Biochemist: The target is enterobactin synthetase component F from Enterobacteriaceae, possibly just one domain: MALAYALRERGVQPGDSVAVALPRSVFLTLALHGIVEAGAAWLPLDTGYPDDRLRMMLEDAQPKLLITTQAQLARFHDIPGMEYLCYSQPLTGQ

The starting nanobody, numbered sequentially along its chain, is: DVQLVESGGGLVQPGGSLRLSCAASGRTFSDYIMGWFRQAPGKAREFVVAIFPDGSTEDAVSLEGRFTISRDNAKNTVYLQINSLRPEDTAVYYCASAKILIRYRGKPTLLVEYWGQGTLVTVSS

A model of the two together, with the target as the first chain:
Amino acid sequence: MALAYALRERGVQPGDSVAVALPRSVFLTLALHGIVEAGAAWLPLDTGYPDDRLRMMLEDAQPKLLITTQAQLARFHDIPGMEYLCYSQPLTGQ
Amino acid sequence: DVQLVESGGGLVQPGGSLRLSCAASGRTFSDYIMGWFRQAPGKAREFVVAIFPDGSTEDAVSLEGRFTISRDNAKNTVYLQINSLRPEDTAVYYCASAKILIRYRGKPTLLVEYWGQGTLVTVSS
Repeated sequence: MALAYALRERGVQPGDSVAVALPRSVFLTLALHGIVEAGAAWLPLDTGYPDDRLRMMLEDAQPKLLITTQAQLARFHDIPGMEYLCYSQPLTGQ
Repeated sequence: DVQLVESGGGLVQPGGSLRLSCAASGRTFSDYIMGWFRQAPGKAREFVVAIFPDGSTEDAVSLEGRFTISRDNAKNTVYLQINSLRPEDTAVYYCASAKILIRYRGKPTLLVEYWGQGTLVTVSS
């Protein structure tokens, strides 16, 4: 589980929350499993919601990290202090 | 497996420009985030800039637009254009490839999978 390892290397600890803004796919499921394996809580962000709604959810929840893809990153890149992990491609390989 | 070979380093004057190239071999260049790091004498290696497969970019800091990354997926090559060179840009520059970019301590960086051997850039009058 490469994701759980990457989360731990970046200081995600049990009890932290990690937001996930990934399209519906097997990759979303793998990301959620990686978060649980790291002992963290997850906050799913439906990428179909309007940007304002997603921004309010992030500001309210203040997750430790946002997992997303390059296609979605522009929607969140201007949030002050937001830490993120951004994939170039699907979690299951190339 | 990806092999990365940098070229284009050398001695340049302050205020000059230099273009570094990184030739990648291997089957999945187009699926990787490509980037540049640098390591000045006596300092830790630091992230400079990265480019995603779709051409979008992330840079370490306001490098004041002096560092521009581009990629040519047909040639499996990534470039770093460095303008307005300063003595503090003297470093070994490393090409890197990764599947993941992360922001850590407020700064973007790559979870690097493959490194090049580096190319030396020296800026002196």

Structural biologist: Every structure and binding effect here is a computed prediction, not a measurement.

Biochemist: The binder's Asp31 in CDR1 and Lys99 in CDR3 both make backbone hydrogen bonds to target Ser88. Is D31E with K99L tolerated without loss of affinity?

Structural biologist: No, predicted affinity drops, so the starting sequence remains the working design. The nanobody has no reliable placement, and neither mutation can be blamed separately.

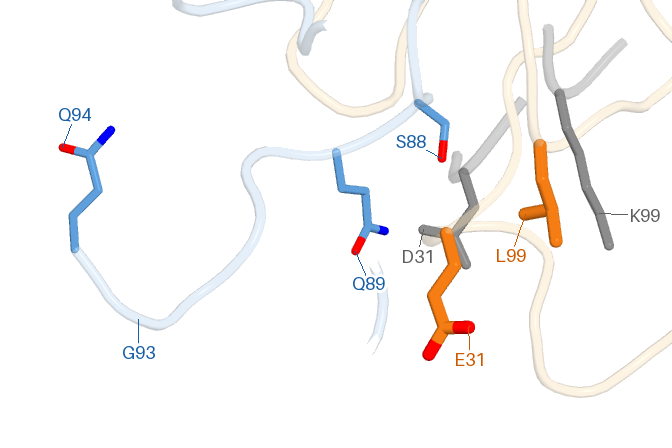
K99L and D31E near target Ser88 and Gln89, with old side chains gray, new ones orange and target residues blue. Dashes in these pictures mark polar contacts in a single prediction; the text follows the consensus of the predictions, so the two can differ.

Biochemist: Binder Leu101 in CDR3 rests against target Tyr84 and pairs backbones with Cys86. What is the consequence of L101P?

Structural biologist: Predicted binding is about the same, and the mutation is not kept. The nanobody docks differently, with Pro101 hydrogen-bonding through its backbone to target Ser88. Proline lacks an amide hydrogen, which may disfavor the original pairing.

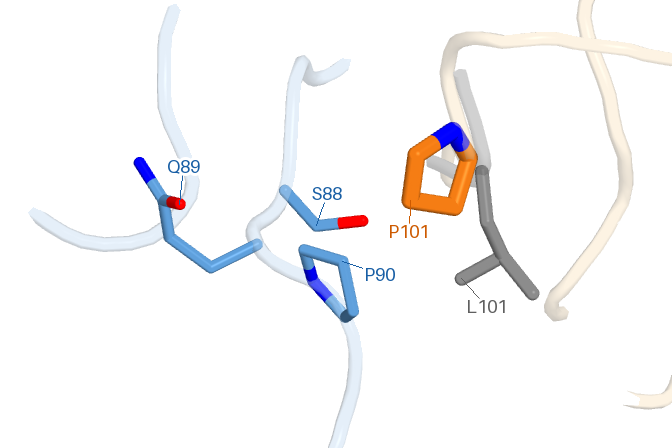
L101P near target Ser88, Gln89 and Pro90, with the old binder overlaid on the new pose.

Biochemist: L101V changes that same leucine, and E113Y replaces a CDR3 glutamate with no stable target contact. What's the verdict on the pair?

Structural biologist: Unfavorable: weaker predicted binding, with no dependable docking. Valine's shorter, branched side chain may fit less well beside target Tyr84, but E113Y could also contribute.

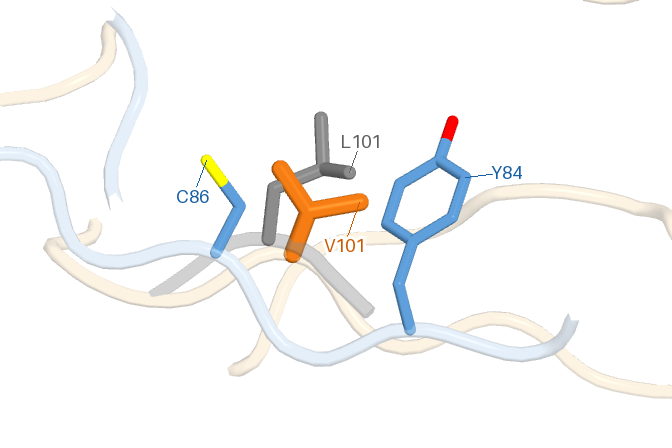
L101V overlaid on the earlier pose, beside target Tyr84 and Cys86.

Biochemist: Binder Asp31 bonds to target Ser88, while Arg105 in CDR3 only grazes target Glu83. Does D31E with R105K outperform the working design?

Structural biologist: It does in the prediction, and becomes the working design. Glu31 retains the backbone bond to Ser88, and the Lys105 backbone gains one to Glu83. Both charges are conserved, so a subtle loop adjustment may be responsible, though neither mutation earns the credit alone.

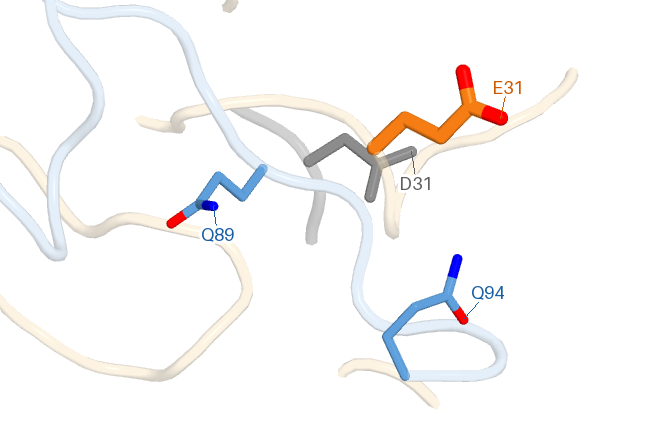
D31E near target Gln89 and Gln94.

Biochemist: Binder Arg103 in CDR3 lies against target Tyr84 and pairs with its backbone. What would you anticipate from R103V?

Structural biologist: A decline in predicted binding. No convincing complex emerges. Valine can still make backbone bonds, so the loss suggests that arginine's reach or charge matters here.

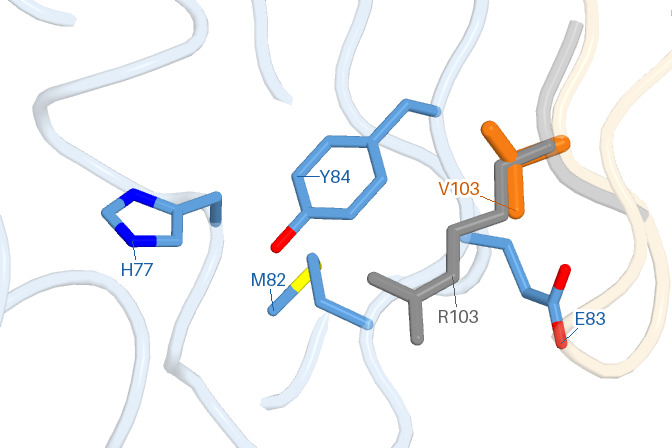
R103V among target His77, Met82, Glu83 and Tyr84.

Biochemist: The binder's Glu58 in CDR2 brushes target Leu73, His77 and Tyr84; its Leu101 pairs with target Cys86, and its Tyr104 leans on target Arg10. Any benefit from E58D, L101Y and Y104R together?

Structural biologist: None; they are a large predicted liability. The binder's position becomes uncertain, leaving no trustworthy contacts to explain which change hurts.

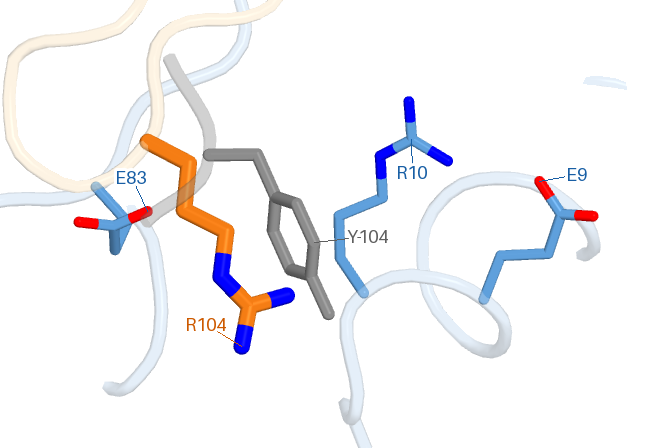
Y104R overlaid on the earlier pose, near target Glu9, Arg10 and Glu83.

Biochemist: Binder Ile100 in CDR3 nestles against target Leu85 and Tyr87. Is I100F tolerated?

Structural biologist: No, predicted affinity falls sharply, and no clear binding mode remains. Phenylalanine is also hydrophobic, so perhaps the loop, with its present sequence, cannot seat the larger ring.

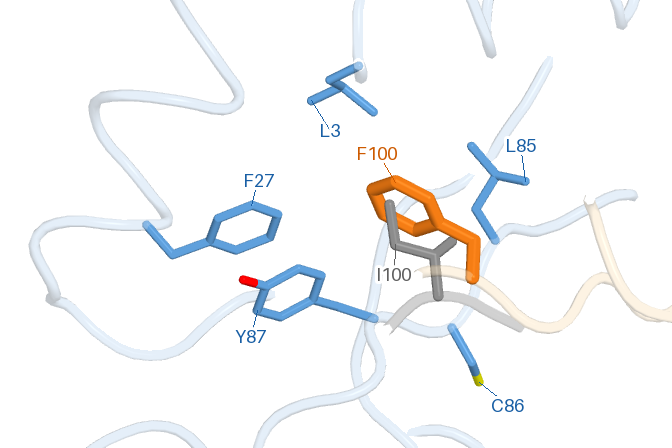
I100F among target Leu3, Phe27, Leu85 and Tyr87.

Biochemist: Binder Tyr32 in CDR1 skims target Ser88, and binder Leu101 has its backbone bond to target Cys86. What do Y32N and L101Y do together?

Structural biologist: They reduce predicted binding. Asn32 has no lasting contact, while Tyr101 keeps the bond and also presses against Cys86. At target Glu83, binder Tyr104 gains packing and binder Gly106 loses its backbone bond. The losses may outweigh the added packing, but the two mutations' effects cannot be separated.

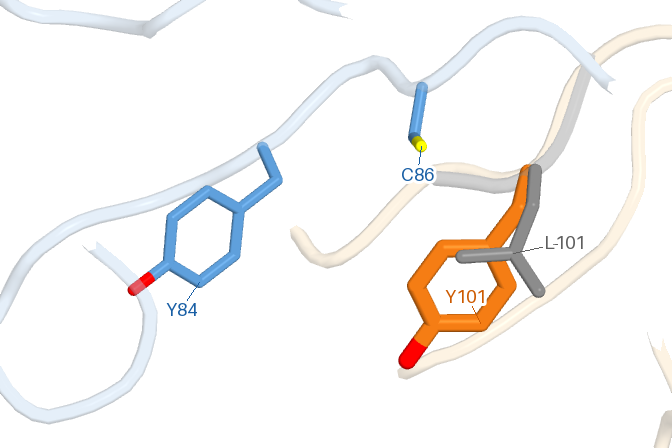
L101Y beside target Tyr84 and Cys86.

Biochemist: The binder's Glu31 bonds to target Ser88, its Asp54 in CDR2 just reaches target Gln70, and its Ile100 sits against target Leu85 and Tyr87. Your verdict on E31T, D54V and I100L?

Structural biologist: Unfavorable: binding is expected to weaken. The docking is unreliable, so contacts cannot tell us whether removing two negative charges or altering the branching at position 100 matters more.

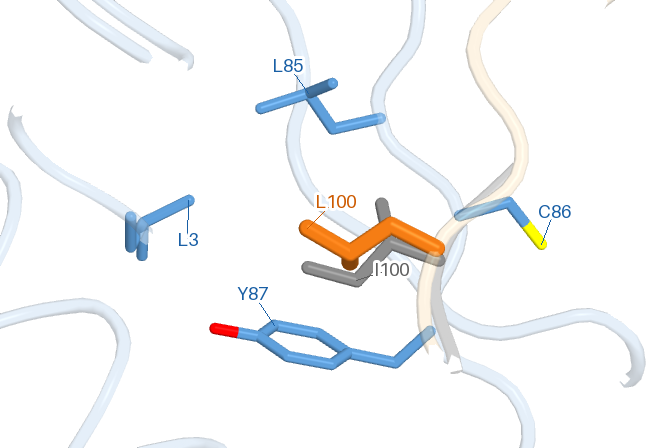
I100L near target Leu3, Leu85 and Tyr87.

Biochemist: Binder Phe52 in CDR2 lies across target Gln70, Cys86 and Ser88. The binder's Leu101 and Gly106 backbones bond to target Cys86 and Glu83, respectively. Does combining F52W, L101M and G106A beat the working design?

Structural biologist: No, it is predicted to bind far more weakly, without a settled orientation. Tryptophan might crowd its neighbors, or alanine might restrict a turn that needs glycine, but neither explanation is isolated.

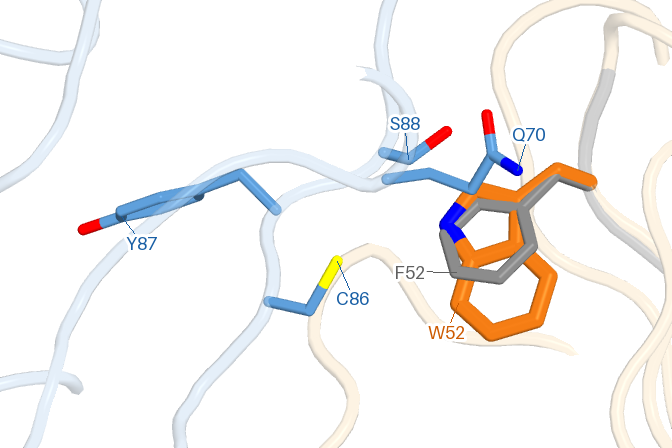
F52W overlaid on the earlier pose, near target Gln70, Cys86 and Ser88.

Biochemist: Binder Lys99 pairs backbones with target Ser88, and binder Arg103 both pairs and packs with target Tyr84. What would you expect from K99L with R103W?

Structural biologist: A decline in computed binding, with no credible placement. As with valine, losing arginine's flexible, charged side chain may be costly, although K99L clouds the comparison.

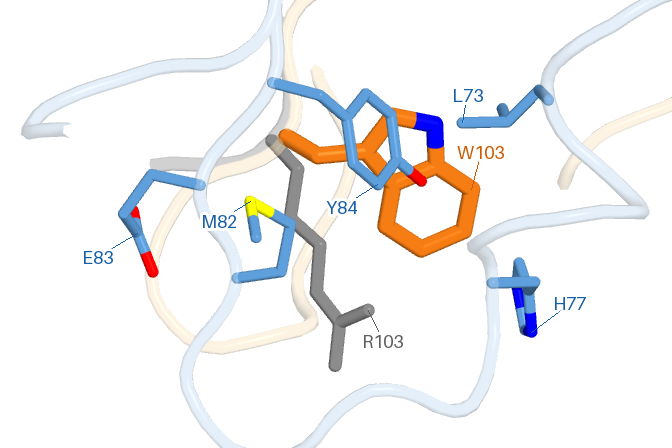
R103W overlaid on the earlier pose, near target Leu73, His77 and Tyr84.

Biochemist: The binder's Asp54 grazes target Gln70, its Leu101 bonds to target Cys86, and its Ile102 in CDR3 contacts target Arg10 and Leu85. Any benefit from D54S, L101I and I102G?

Structural biologist: None; predicted binding is much worse, and the complex is poorly defined. Glycine removes the packing side chain at 102 and loosens the backbone, a plausible cause among the three changes.

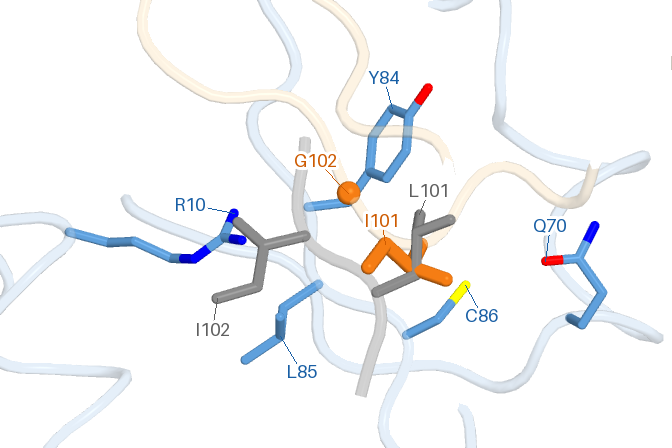
L101I and I102G near target Arg10, Tyr84, Leu85 and Cys86.

Biochemist: Binder Pro53 in CDR2 lightly touches target Ser88, and binder Lys105 bonds through its backbone to target Glu83. Is P53S with K105G tolerated?

Structural biologist: No, modelled affinity decreases, and the new contacts are uncertain. Both mutations add backbone freedom, which could make the loops harder to hold in a binding shape.

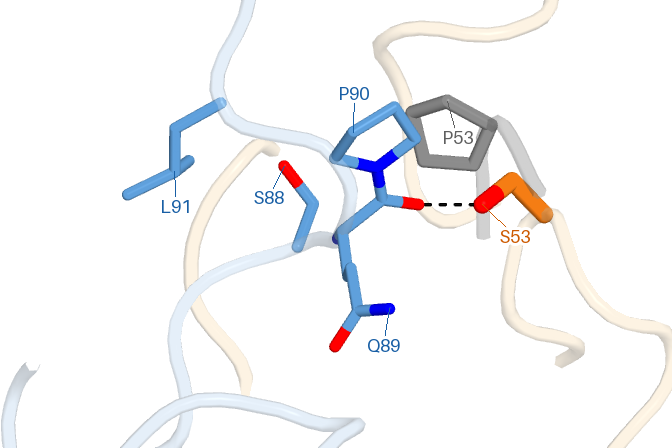
P53S near target Ser88, Gln89, Pro90 and Leu91.

Biochemist: Take binder Leu101 again, paired with target Cys86. How would you summarize L101Q alone?

Structural biologist: Reduced predicted binding, with no well-defined docking. Glutamine could supply the same backbone bond, so its polar side chain probably suits the surface around target Tyr84 and Cys86 less well.

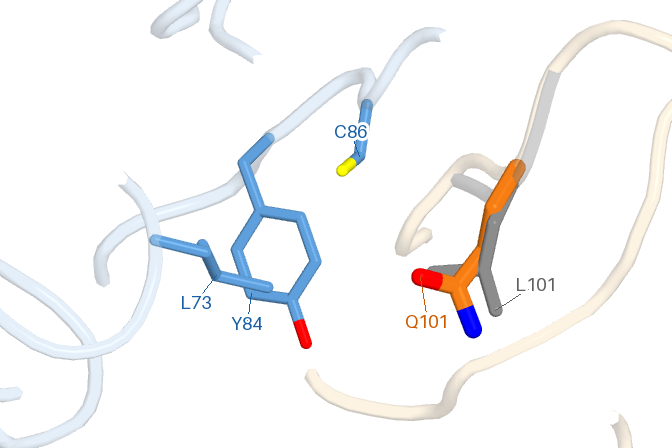
L101Q overlaid on the earlier pose, near target Leu73, Tyr84 and Cys86.

Biochemist: The binder's Lys99 pairs with target Ser88, its Ile100 contacts target Leu85 and Tyr87, and its Tyr104 rests on target Arg10. What's the verdict on K99L, I100F and Y104R together?

Structural biologist: Favorable: much stronger predicted binding, making this the working design. The nanobody shifts, and Leu99 keeps the Ser88 bond. Phe100 retains isoleucine's partners and also reaches target Leu3, Ala6 and Phe27, spanning a hydrophobic patch between strand and helices. Arg104 sits near Arg10, a potentially repulsive pairing.

Elsewhere, the binder's Glu58 gains a hydrogen bond to target Gln70, its Arg103 meets target Leu73, and its Ile102 trades target Leu85 for Glu83. Binder Phe52 loses target Cys86, and binder Lys105 loses its Glu83 bond.

All three mutations appear in earlier, poorer designs, I100F on its own. The accompanying changes may let the loop seat the ring, so the gain belongs to the combination.

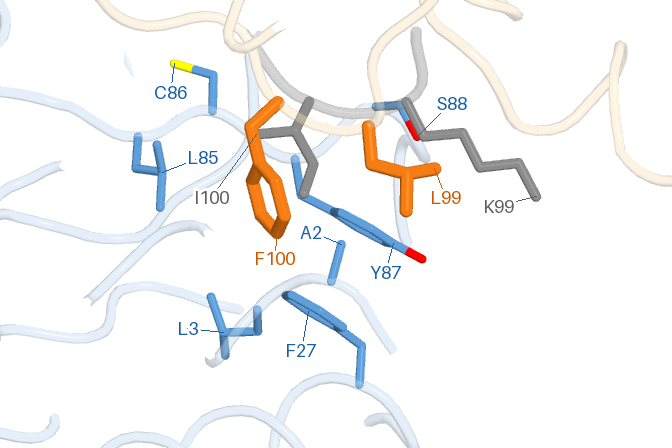
I100F and K99L near target Leu3, Phe27, Leu85, Tyr87 and Ser88.

Biochemist: Binder Pro108 in CDR3 makes no consistent target contact. Does P108F outperform the working design?

Structural biologist: Yes, predicted binding improves, and the mutation is kept. Phe108 only brushes target Leu73, but binder Arg103 gains hydrogen bonds to the backbones of target Leu73 and Phe76. Binder Phe52 regains target Cys86, and binder Arg104 is no longer close to target Arg10. The benefit may be mostly indirect, with the loop resettling once proline is replaced.

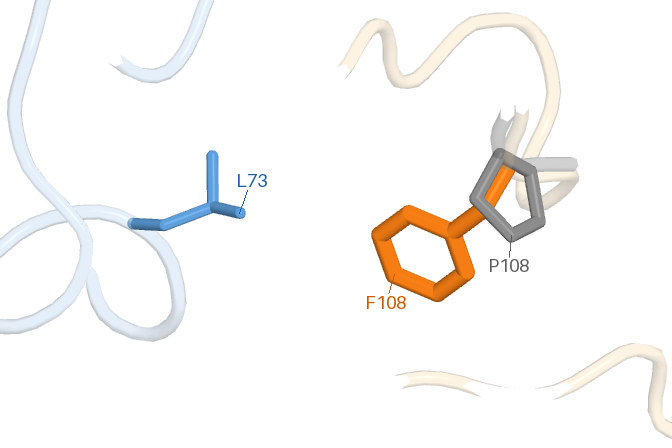
P108F beside target Leu73.

Biochemist: Which design is best overall?

Structural biologist: That one, carrying D31E, K99L, I100F, Y104R, R105K and P108F. It has a confidently modelled interface and is predicted to bind far better than the start: DVQLVESGGGLVQPGGSLRLSCAASGRTFSEYIMGWFRQAPGKAREFVVAIFPDGSTEDAVSLEGRFTISRDNAKNTVYLQINSLRPEDTAVYYCASALFLIRRKGKFTLLVEYWGQGTLVTVSS

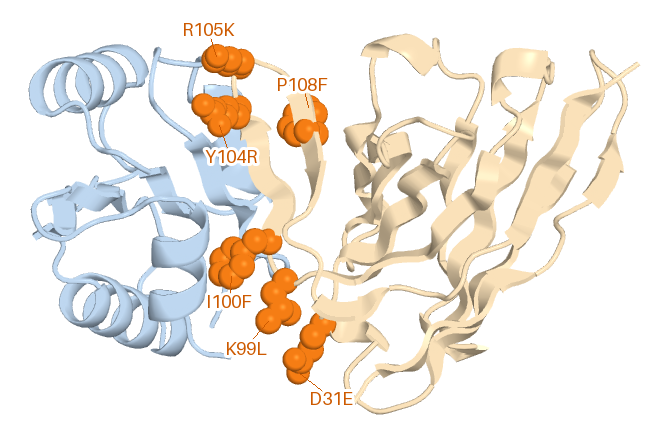
The final complex, with the target pale blue, the binder pale orange and the mutated side chains as orange spheres.

Biochemist: What does this target want from a binder?

Structural biologist: The predictions favor a CDR3 running along the target's strand, with binder residues 99, 101 and 103 pairing backbones with target Ser88, Cys86 and Tyr84. Binder Phe100 covers the hydrophobic patch of target Leu3, Phe27, Leu85 and Tyr87, but is favored here only alongside the binder's Leu99 and Arg104. Leucine suits 101, and isoleucine at 102 supplies packing against target Arg10. Position 103 favors arginine, long enough to lie against target Leu73 and Tyr84 and charged for a salt bridge with target Asp78 in the final complex. Phenylalanine is preferred to proline at 108. From CDR2, aromatic Phe52 adds packing and Glu58 hydrogen-bonds to target Gln70.

The predictions disfavor valine at 103, glutamine at 101 and phenylalanine at 100 alone. Glycine at 102 or 105 and extra bulk at 52 or 106 also look risky, though that evidence comes only from combined mutations.